# Shaping a minibinder around a loop phenylalanine

A phenylalanine projects from a loop of our target, a DUF4440 domain-containing protein from Acidobacteriota. The third helix of a 63-residue minibinder lies against its ring, beside target strands bearing tryptophans and polar side chains. Every structure and binding outcome here comes from computational prediction, with nothing measured.

Target sequence: MTRFAMLPLLFICAEAGDGGGSGAPATQADKDAQAILAVERAAFDRWAKGDLDGFLEASDPEVDYFDPFLETRLVGLPALRALYSKSQGKVQVDSWEMINPRVIVSGDMGVLTFNFASHVKGHITRWNTTEVYRRKNGQWKIIHTHWALTMPELAKPLEFD

Starting binder: KIKSFEELRAAAKKVHEAYIAKNGIQAVDKEEMRQALADNGLGDLPDAQVDFFIDYHFFMIMR

This is the structural model for those sequences.
Amino acid sequence: MTRFAMLPLLFICAEAGDGGGSGAPATQADKDAQAILAVERAAFDRWAKGDLDGFLEASDPEVDYFDPFLETRLVGLPALRALYSKSQGKVQVDSWEMINPRVIVSGDMGVLTFNFASHVKGHITRWNTTEVYRRKNGQWKIIHTHWALTMPELAKPLEFD
Amino acid sequence: KIKSFEELRAAAKKVHEAYIAKNGIQAVDKEEMRQALADNGLGDLPDAQVDFFIDYHFFMIMR
């Protein structure tokens, strides 16, 4: 516990001493982007421990969902819960990284995109995703999730015959 | 020899389901996946294809 590198999350600041710092607070959009990231990271922390309820609880009742191995879009928490129940509590991830996350906020809507790496038993699986958030009753909820595998290596080795 | 991405994905589904039926839901490493592939008549695949099978399997057990 000697390395508490999370202090950057407590900073408000970029107006460090260039002398011209206005003292202006972060915009609402900046605060909203950080709130969205916090929701996503908290859901991943639970997911990494095999607790898939983290993403269900972060999701709006009408969430829709894509991944590369579903034939059609899932709609609604009952369908998503049924999908996740097959794996709930079964597998843990050794470590994960959300890479270069970007959030664009407009009013009560936000779009979060990132690359992602998960480590399990010495293998790294690389992903990319779009998460669309909507604020309702003061809470940011996921209304759309789209997962894809990041596998540029397959383009070369899959030059078939 | 697998000749298309469609064949690769269909094979990954089959190997994944056979593995789960035999061993239950659990993660696999590369050596375990090569053995599962061999058990399904798919020995000697290129590493990139083996990695796809691992990634398919992992994705299916973590969603």

That phenylalanine is the target's Phe69. Each trial applies a few swaps to the running best, which is replaced only when the prediction improves.

## Trial 1: D29T + I54V + F58H

Predicted binding is improved by D29T + I54V + F58H. On helix 3, His58 keeps the old phenylalanine's contact with target Val120 but leaves Trp47 and Val93, while binder Met62 also reaches Val120. Thr29 and Val54 still touch target Lys121 and His123, respectively. A smaller, polar ring may suit this spot, though no swap can be credited alone. All three carry forward.

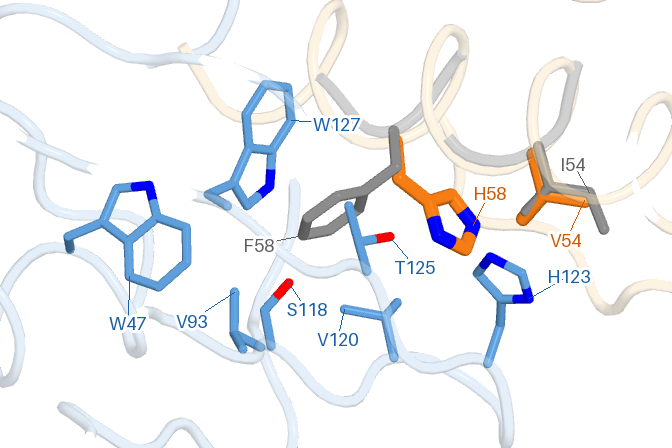
F58H and I54V near target Trp47, Val120 and His123, with old side chains gray, new ones orange and target residues blue. Each close-up shows one of several predicted models, with close polar atoms joined by dashes; the discussion ignores those that don't recur across predictions.

## Trial 2: V28T + Y56H + I61L

V28T + Y56H + I61L leaves predicted binding unchanged. Thr28 stays peripheral, and His56 rests against target Phe69 as the tyrosine did. Leu61 retains target Val91 but loses a backbone hydrogen bond to Ser87, which appears dispensable here.

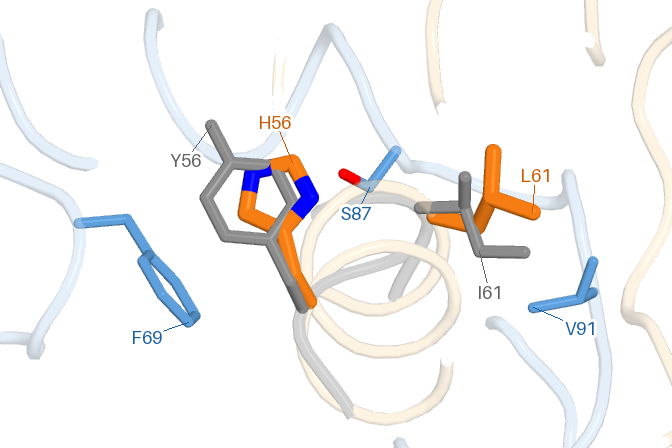
I61L and Y56H beside target Phe69, Ser87 and Val91.

## Trial 3: T29Q + R63I

T29Q + R63I is expected to hurt. The binder's last residue, Arg63, forms a salt bridge with target Asp67. Isoleucine touches target Leu83 and Tyr84 but cannot pair with an acid. Since Gln29 still meets target Lys121, the lost charge pair is the likelier cause.

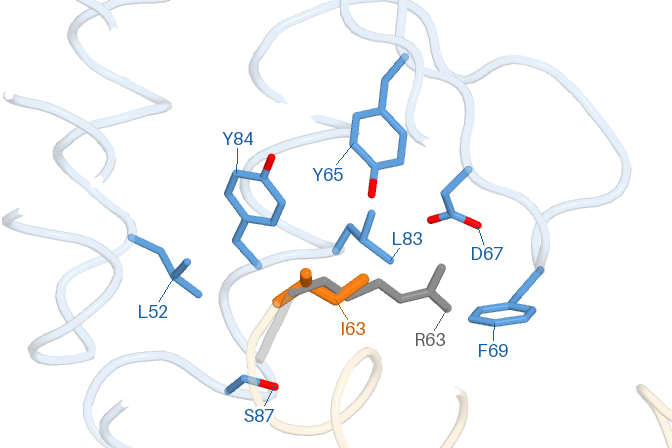
R63I among target Asp67, Leu83, Tyr84 and Ser87.

## Trial 4: R9F + Q49N

With R9F + Q49N, predicted binding holds steady. Arg9, on helix 1, only grazes target Pro68, and phenylalanine finds no lasting partner. Asn49, like the glutamine, merely brushes the target around Leu158, so there seems little to lose.

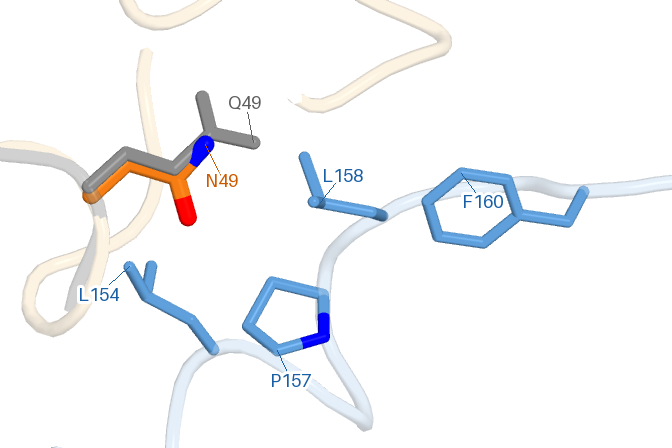
Q49N near target Leu154, Pro157 and Leu158.

## Trial 5: H58E + F59S

H58E + F59S reduces predicted binding. Phe59 fits against target Asp67, Phe69 and Trp127, whereas the much smaller serine no longer reaches Asp67. Glu58 gains a hydrogen bond to target Thr125, but the missing ring, or the cost of partly burying a charge, may outweigh it.

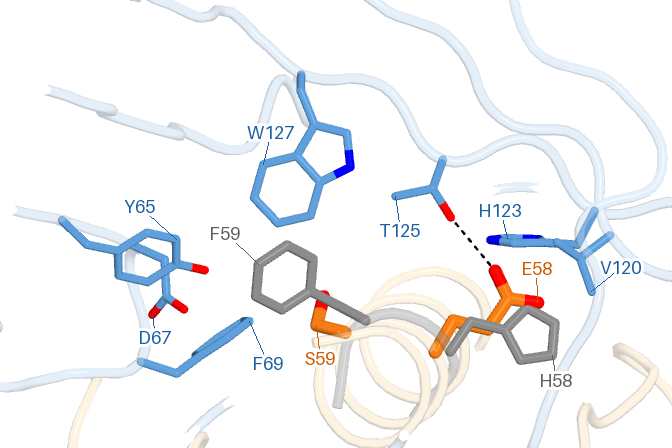
F59S and H58E with target Asp67, Phe69, Thr125 and Trp127.

## Trial 6: K3W + F52K + I61H

After K3W + F52K + I61H, predicted binding is reduced. Phe52 covers a hydrophobic target patch of Phe69, Leu149, Met151 and Leu154, which the charged lysine all but abandons. His61 also loses target Val91. Trp3 settles against target Pro157, Leu158 and Phe160, apparently too little to compensate.

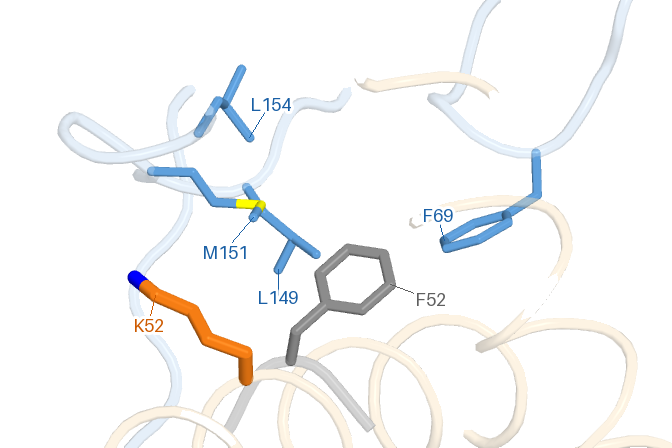
F52K facing target Phe69, Leu149, Met151 and Leu154.

## Trial 7: T29D + E32Y + D51N

T29D + E32Y + D51N is expected to make little difference. Tyr32, on helix 2, gives up the salt bridge to target Lys121, and Asp29 only skims that lysine. Asn51 keeps the contact with target His123. This salt bridge seems expendable, as solvent-exposed ones often are.

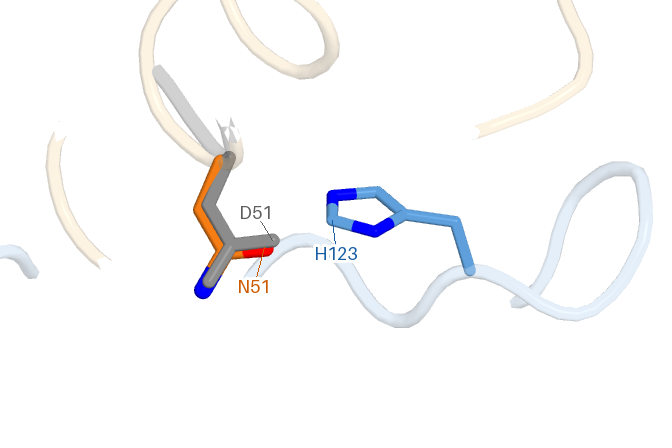
D51N next to target His123.

## Trial 8: V54L + Y56F + F59W

For V54L + Y56F + F59W, predicted binding is unchanged. Leu54 and Phe56 preserve contacts with target His123 and Phe69. Trp59 keeps target Phe69 and Trp127, adds Trp147 and hydrogen-bonds to Asp67. A larger ring appears to fit without net gain, while binder Glu32 loses its salt bridge.

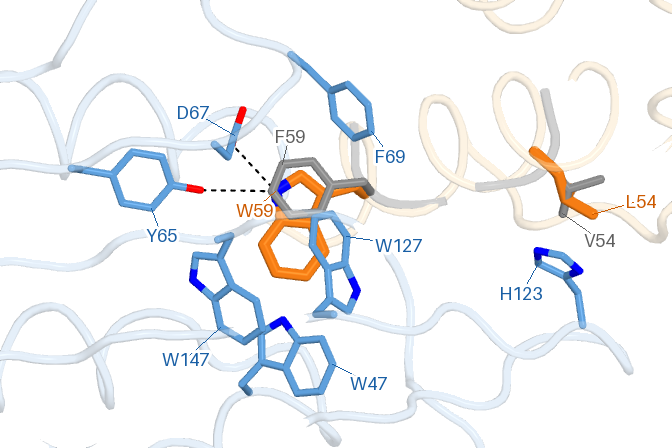
F59W and V54L among target Asp67, His123, Trp127 and Trp147.

## Trial 9: F52I + F59Y

The pair F52I + F59Y is expected to hurt. Of the target patch under Phe52, isoleucine retains only Met151. Tyr59 keeps the old ring's contacts and adds hydrogen bonds to target Tyr65 and Asp67. Burying a hydroxyl means stripping away its water, which may cancel that gain, and the branched Ile52 may fit poorly.

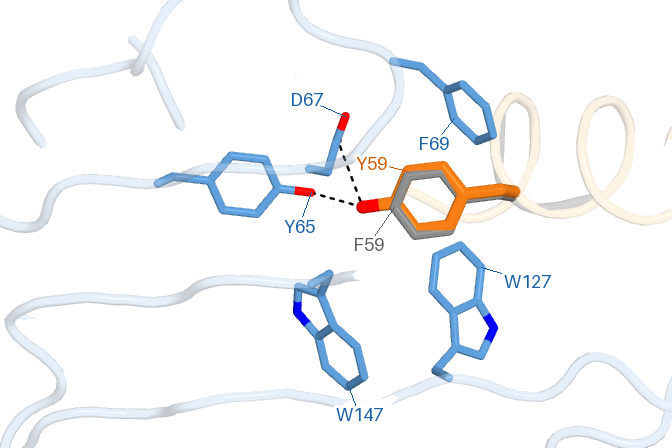
F59Y beside target Tyr65, Asp67, Phe69 and Trp127.

## Trial 10: V28L + F52M

V28L + F52M leaves predicted binding about where it was. Leu28 remains marginal. Met52 loses target Phe69 and Leu149 but lies along Met151, Glu153 and Leu154, suggesting that a long, flexible hydrophobic chain can stand in for the ring.

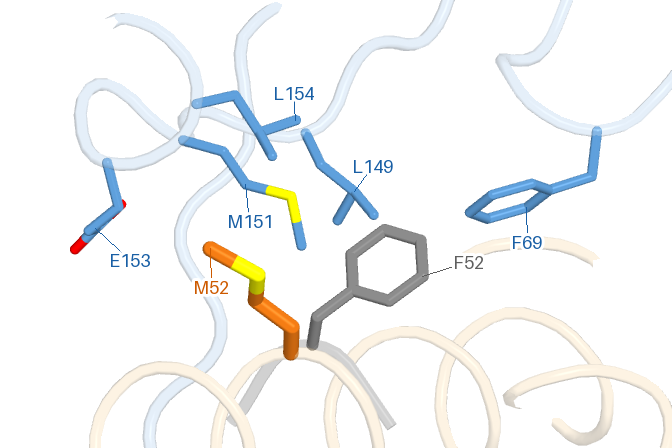
F52M with target Phe69, Met151, Glu153 and Leu154.

## Trial 11: D55R + I61N + R63E

D55R + I61N + R63E sharply reduces predicted binding. The binder cannot be placed reliably, so its new contacts are unknown. In the running best, Asp55 hydrogen-bonds to target His123 and Thr125, Ile61 touches target Val91, and Arg63 pairs with target Asp67. Reversing both charges and making position 61 polar plausibly disrupts all of these.

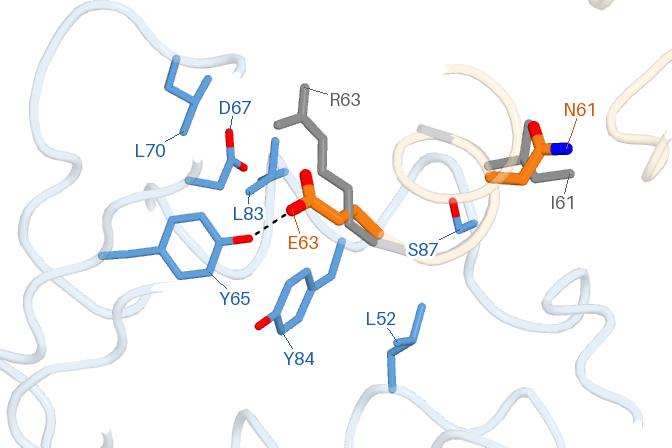
R63E and I61N with target Asp67, Leu83 and Ser87.

## Trial 12: I2L + Q49I

With I2L + Q49I, predicted binding is unchanged. Both positions go from glancing contacts to resting against Phe160 in the target's tail. The contacts do not explain why this brings no benefit.

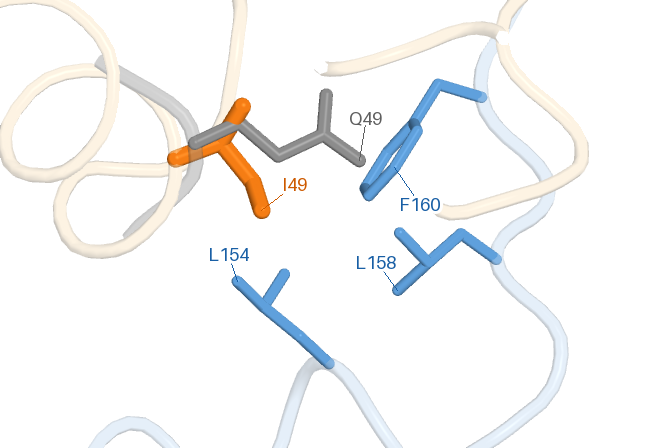
Q49I near target Leu154, Leu158 and Phe160.

## Trial 13: R9L + H58I

R9L + H58I is expected to hurt. Leu9 gains target Phe69, and Ile58 adds target His123 to its Val120 contact, but binder Met62 loses Val120. Isoleucine's branched shape may disturb the neighbouring fit, although the contacts give no clear answer.

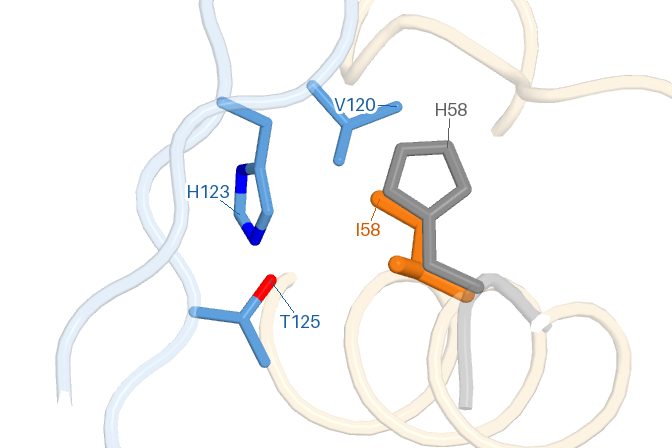
H58I beside target Val120, His123 and Thr125.

## Trial 14: F52Y + F59M + R63I

Under F52Y + F59M + R63I, predicted binding is reduced. Tyr52 loses target Met151 and Leu154, while Met59 keeps the old ring's partners. Ile63 again forfeits the salt bridge to target Asp67, and binder Met62 loses its backbone hydrogen bond to target Trp47. The echo of trial 3 casts suspicion on R63I without isolating it.

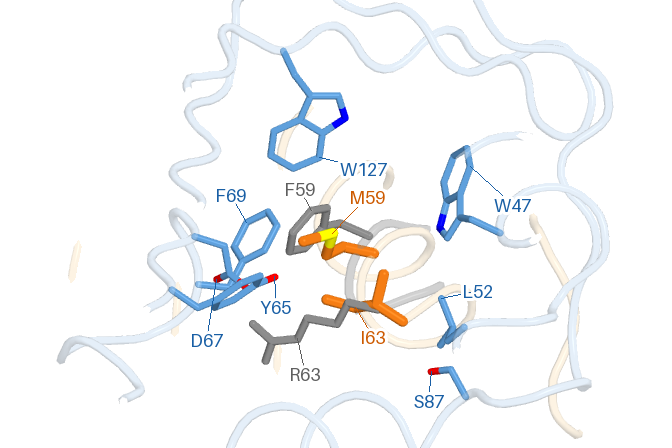
R63I and F59M among target Trp47, Asp67, Phe69 and Trp127.

## Trial 15: F5Y + L37A

F5Y + L37A is expected to help. On helix 1, Phe5 only grazes target Leu154 and Leu158, whereas Tyr5 lies against Phe160. Binder Ile2 joins it there, and binder Gln49 hydrogen-bonds to the backbone of target Leu158. A better fit to the tail may be responsible. Position 37, on helix 2, has no stable target contact either way but could act indirectly. Both swaps enter the running best.

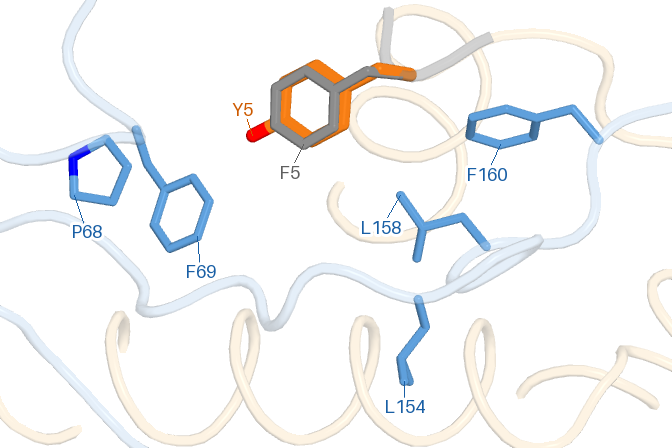
F5Y near target Leu154, Leu158 and Phe160.

## Trial 16: D55Q + F59V

D55Q + F59V reduces predicted binding relative to the new running best. Gln55 touches target His123 and Met151 but lacks aspartate's hydrogen bonds to His123 and Thr125. The small Val59 falls short of target Asp67 and Trp147. Either loss could account for the drop.

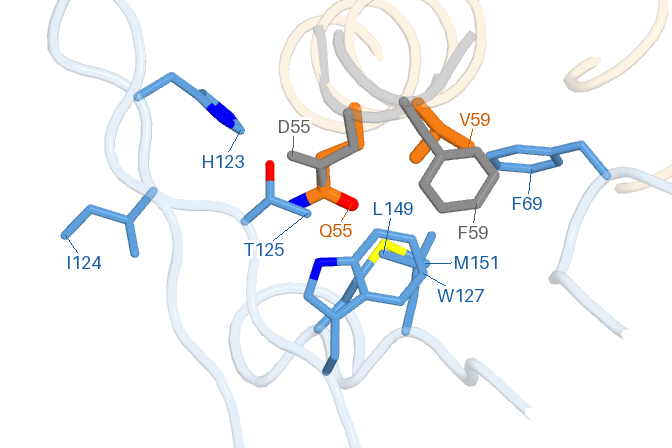
D55Q and F59V with target Phe69, His123, Thr125 and Trp127.

## The final design: F5Y + D29T + L37A + I54V + F58H

The overall best comes from trial 15 and includes the swaps of trial 1. Its predicted binding is greatly improved over the start, and its interface is modelled with confidence.

Final binder: KIKSYEELRAAAKKVHEAYIAKNGIQAVTKEEMRQAAADNGLGDLPDAQVDFFVDYHHFMIMR

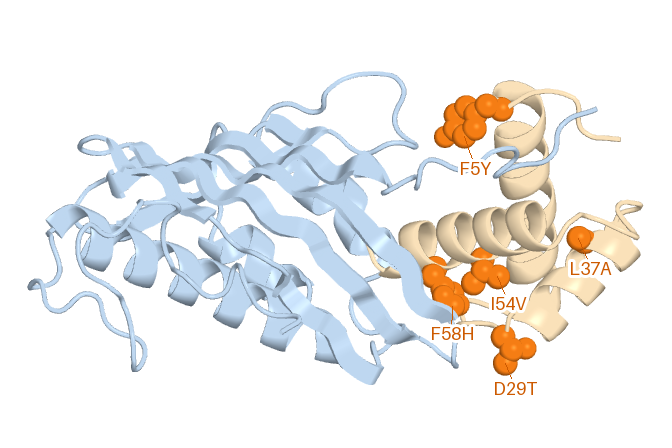
The final complex, with the target pale blue, the binder pale orange and side chains that differ from the start as orange spheres.

## What this target wants

The predictions favor an interface carried by the binder's third helix and final residue, though grouped swaps make each preference an inference. Position 59 suits phenylalanine or tryptophan against target Phe69 and Trp127, and position 52 suits phenylalanine or methionine on the neighbouring hydrophobic patch. Binder Ile61 and Met62 provide hydrophobic contact around target Val91, with leucine tolerated at 61.

The favored polar anchors are binder Asp55, facing target His123 and Thr125, and binder Arg63, facing target Asp67. Histidine at binder position 58 and tyrosine at 5 both accompany predicted gains, while the salt bridge to target Lys121 looks optional.

The predictions argue against removing or reversing the anchors' charges, shrinking position 59, or putting lysine or isoleucine at 52. Designs with tyrosine at 52 or 59, or with glutamate or isoleucine at 58, also fare worse. Extra contacts at the rim do not rescue predicted binding when these central positions are disturbed.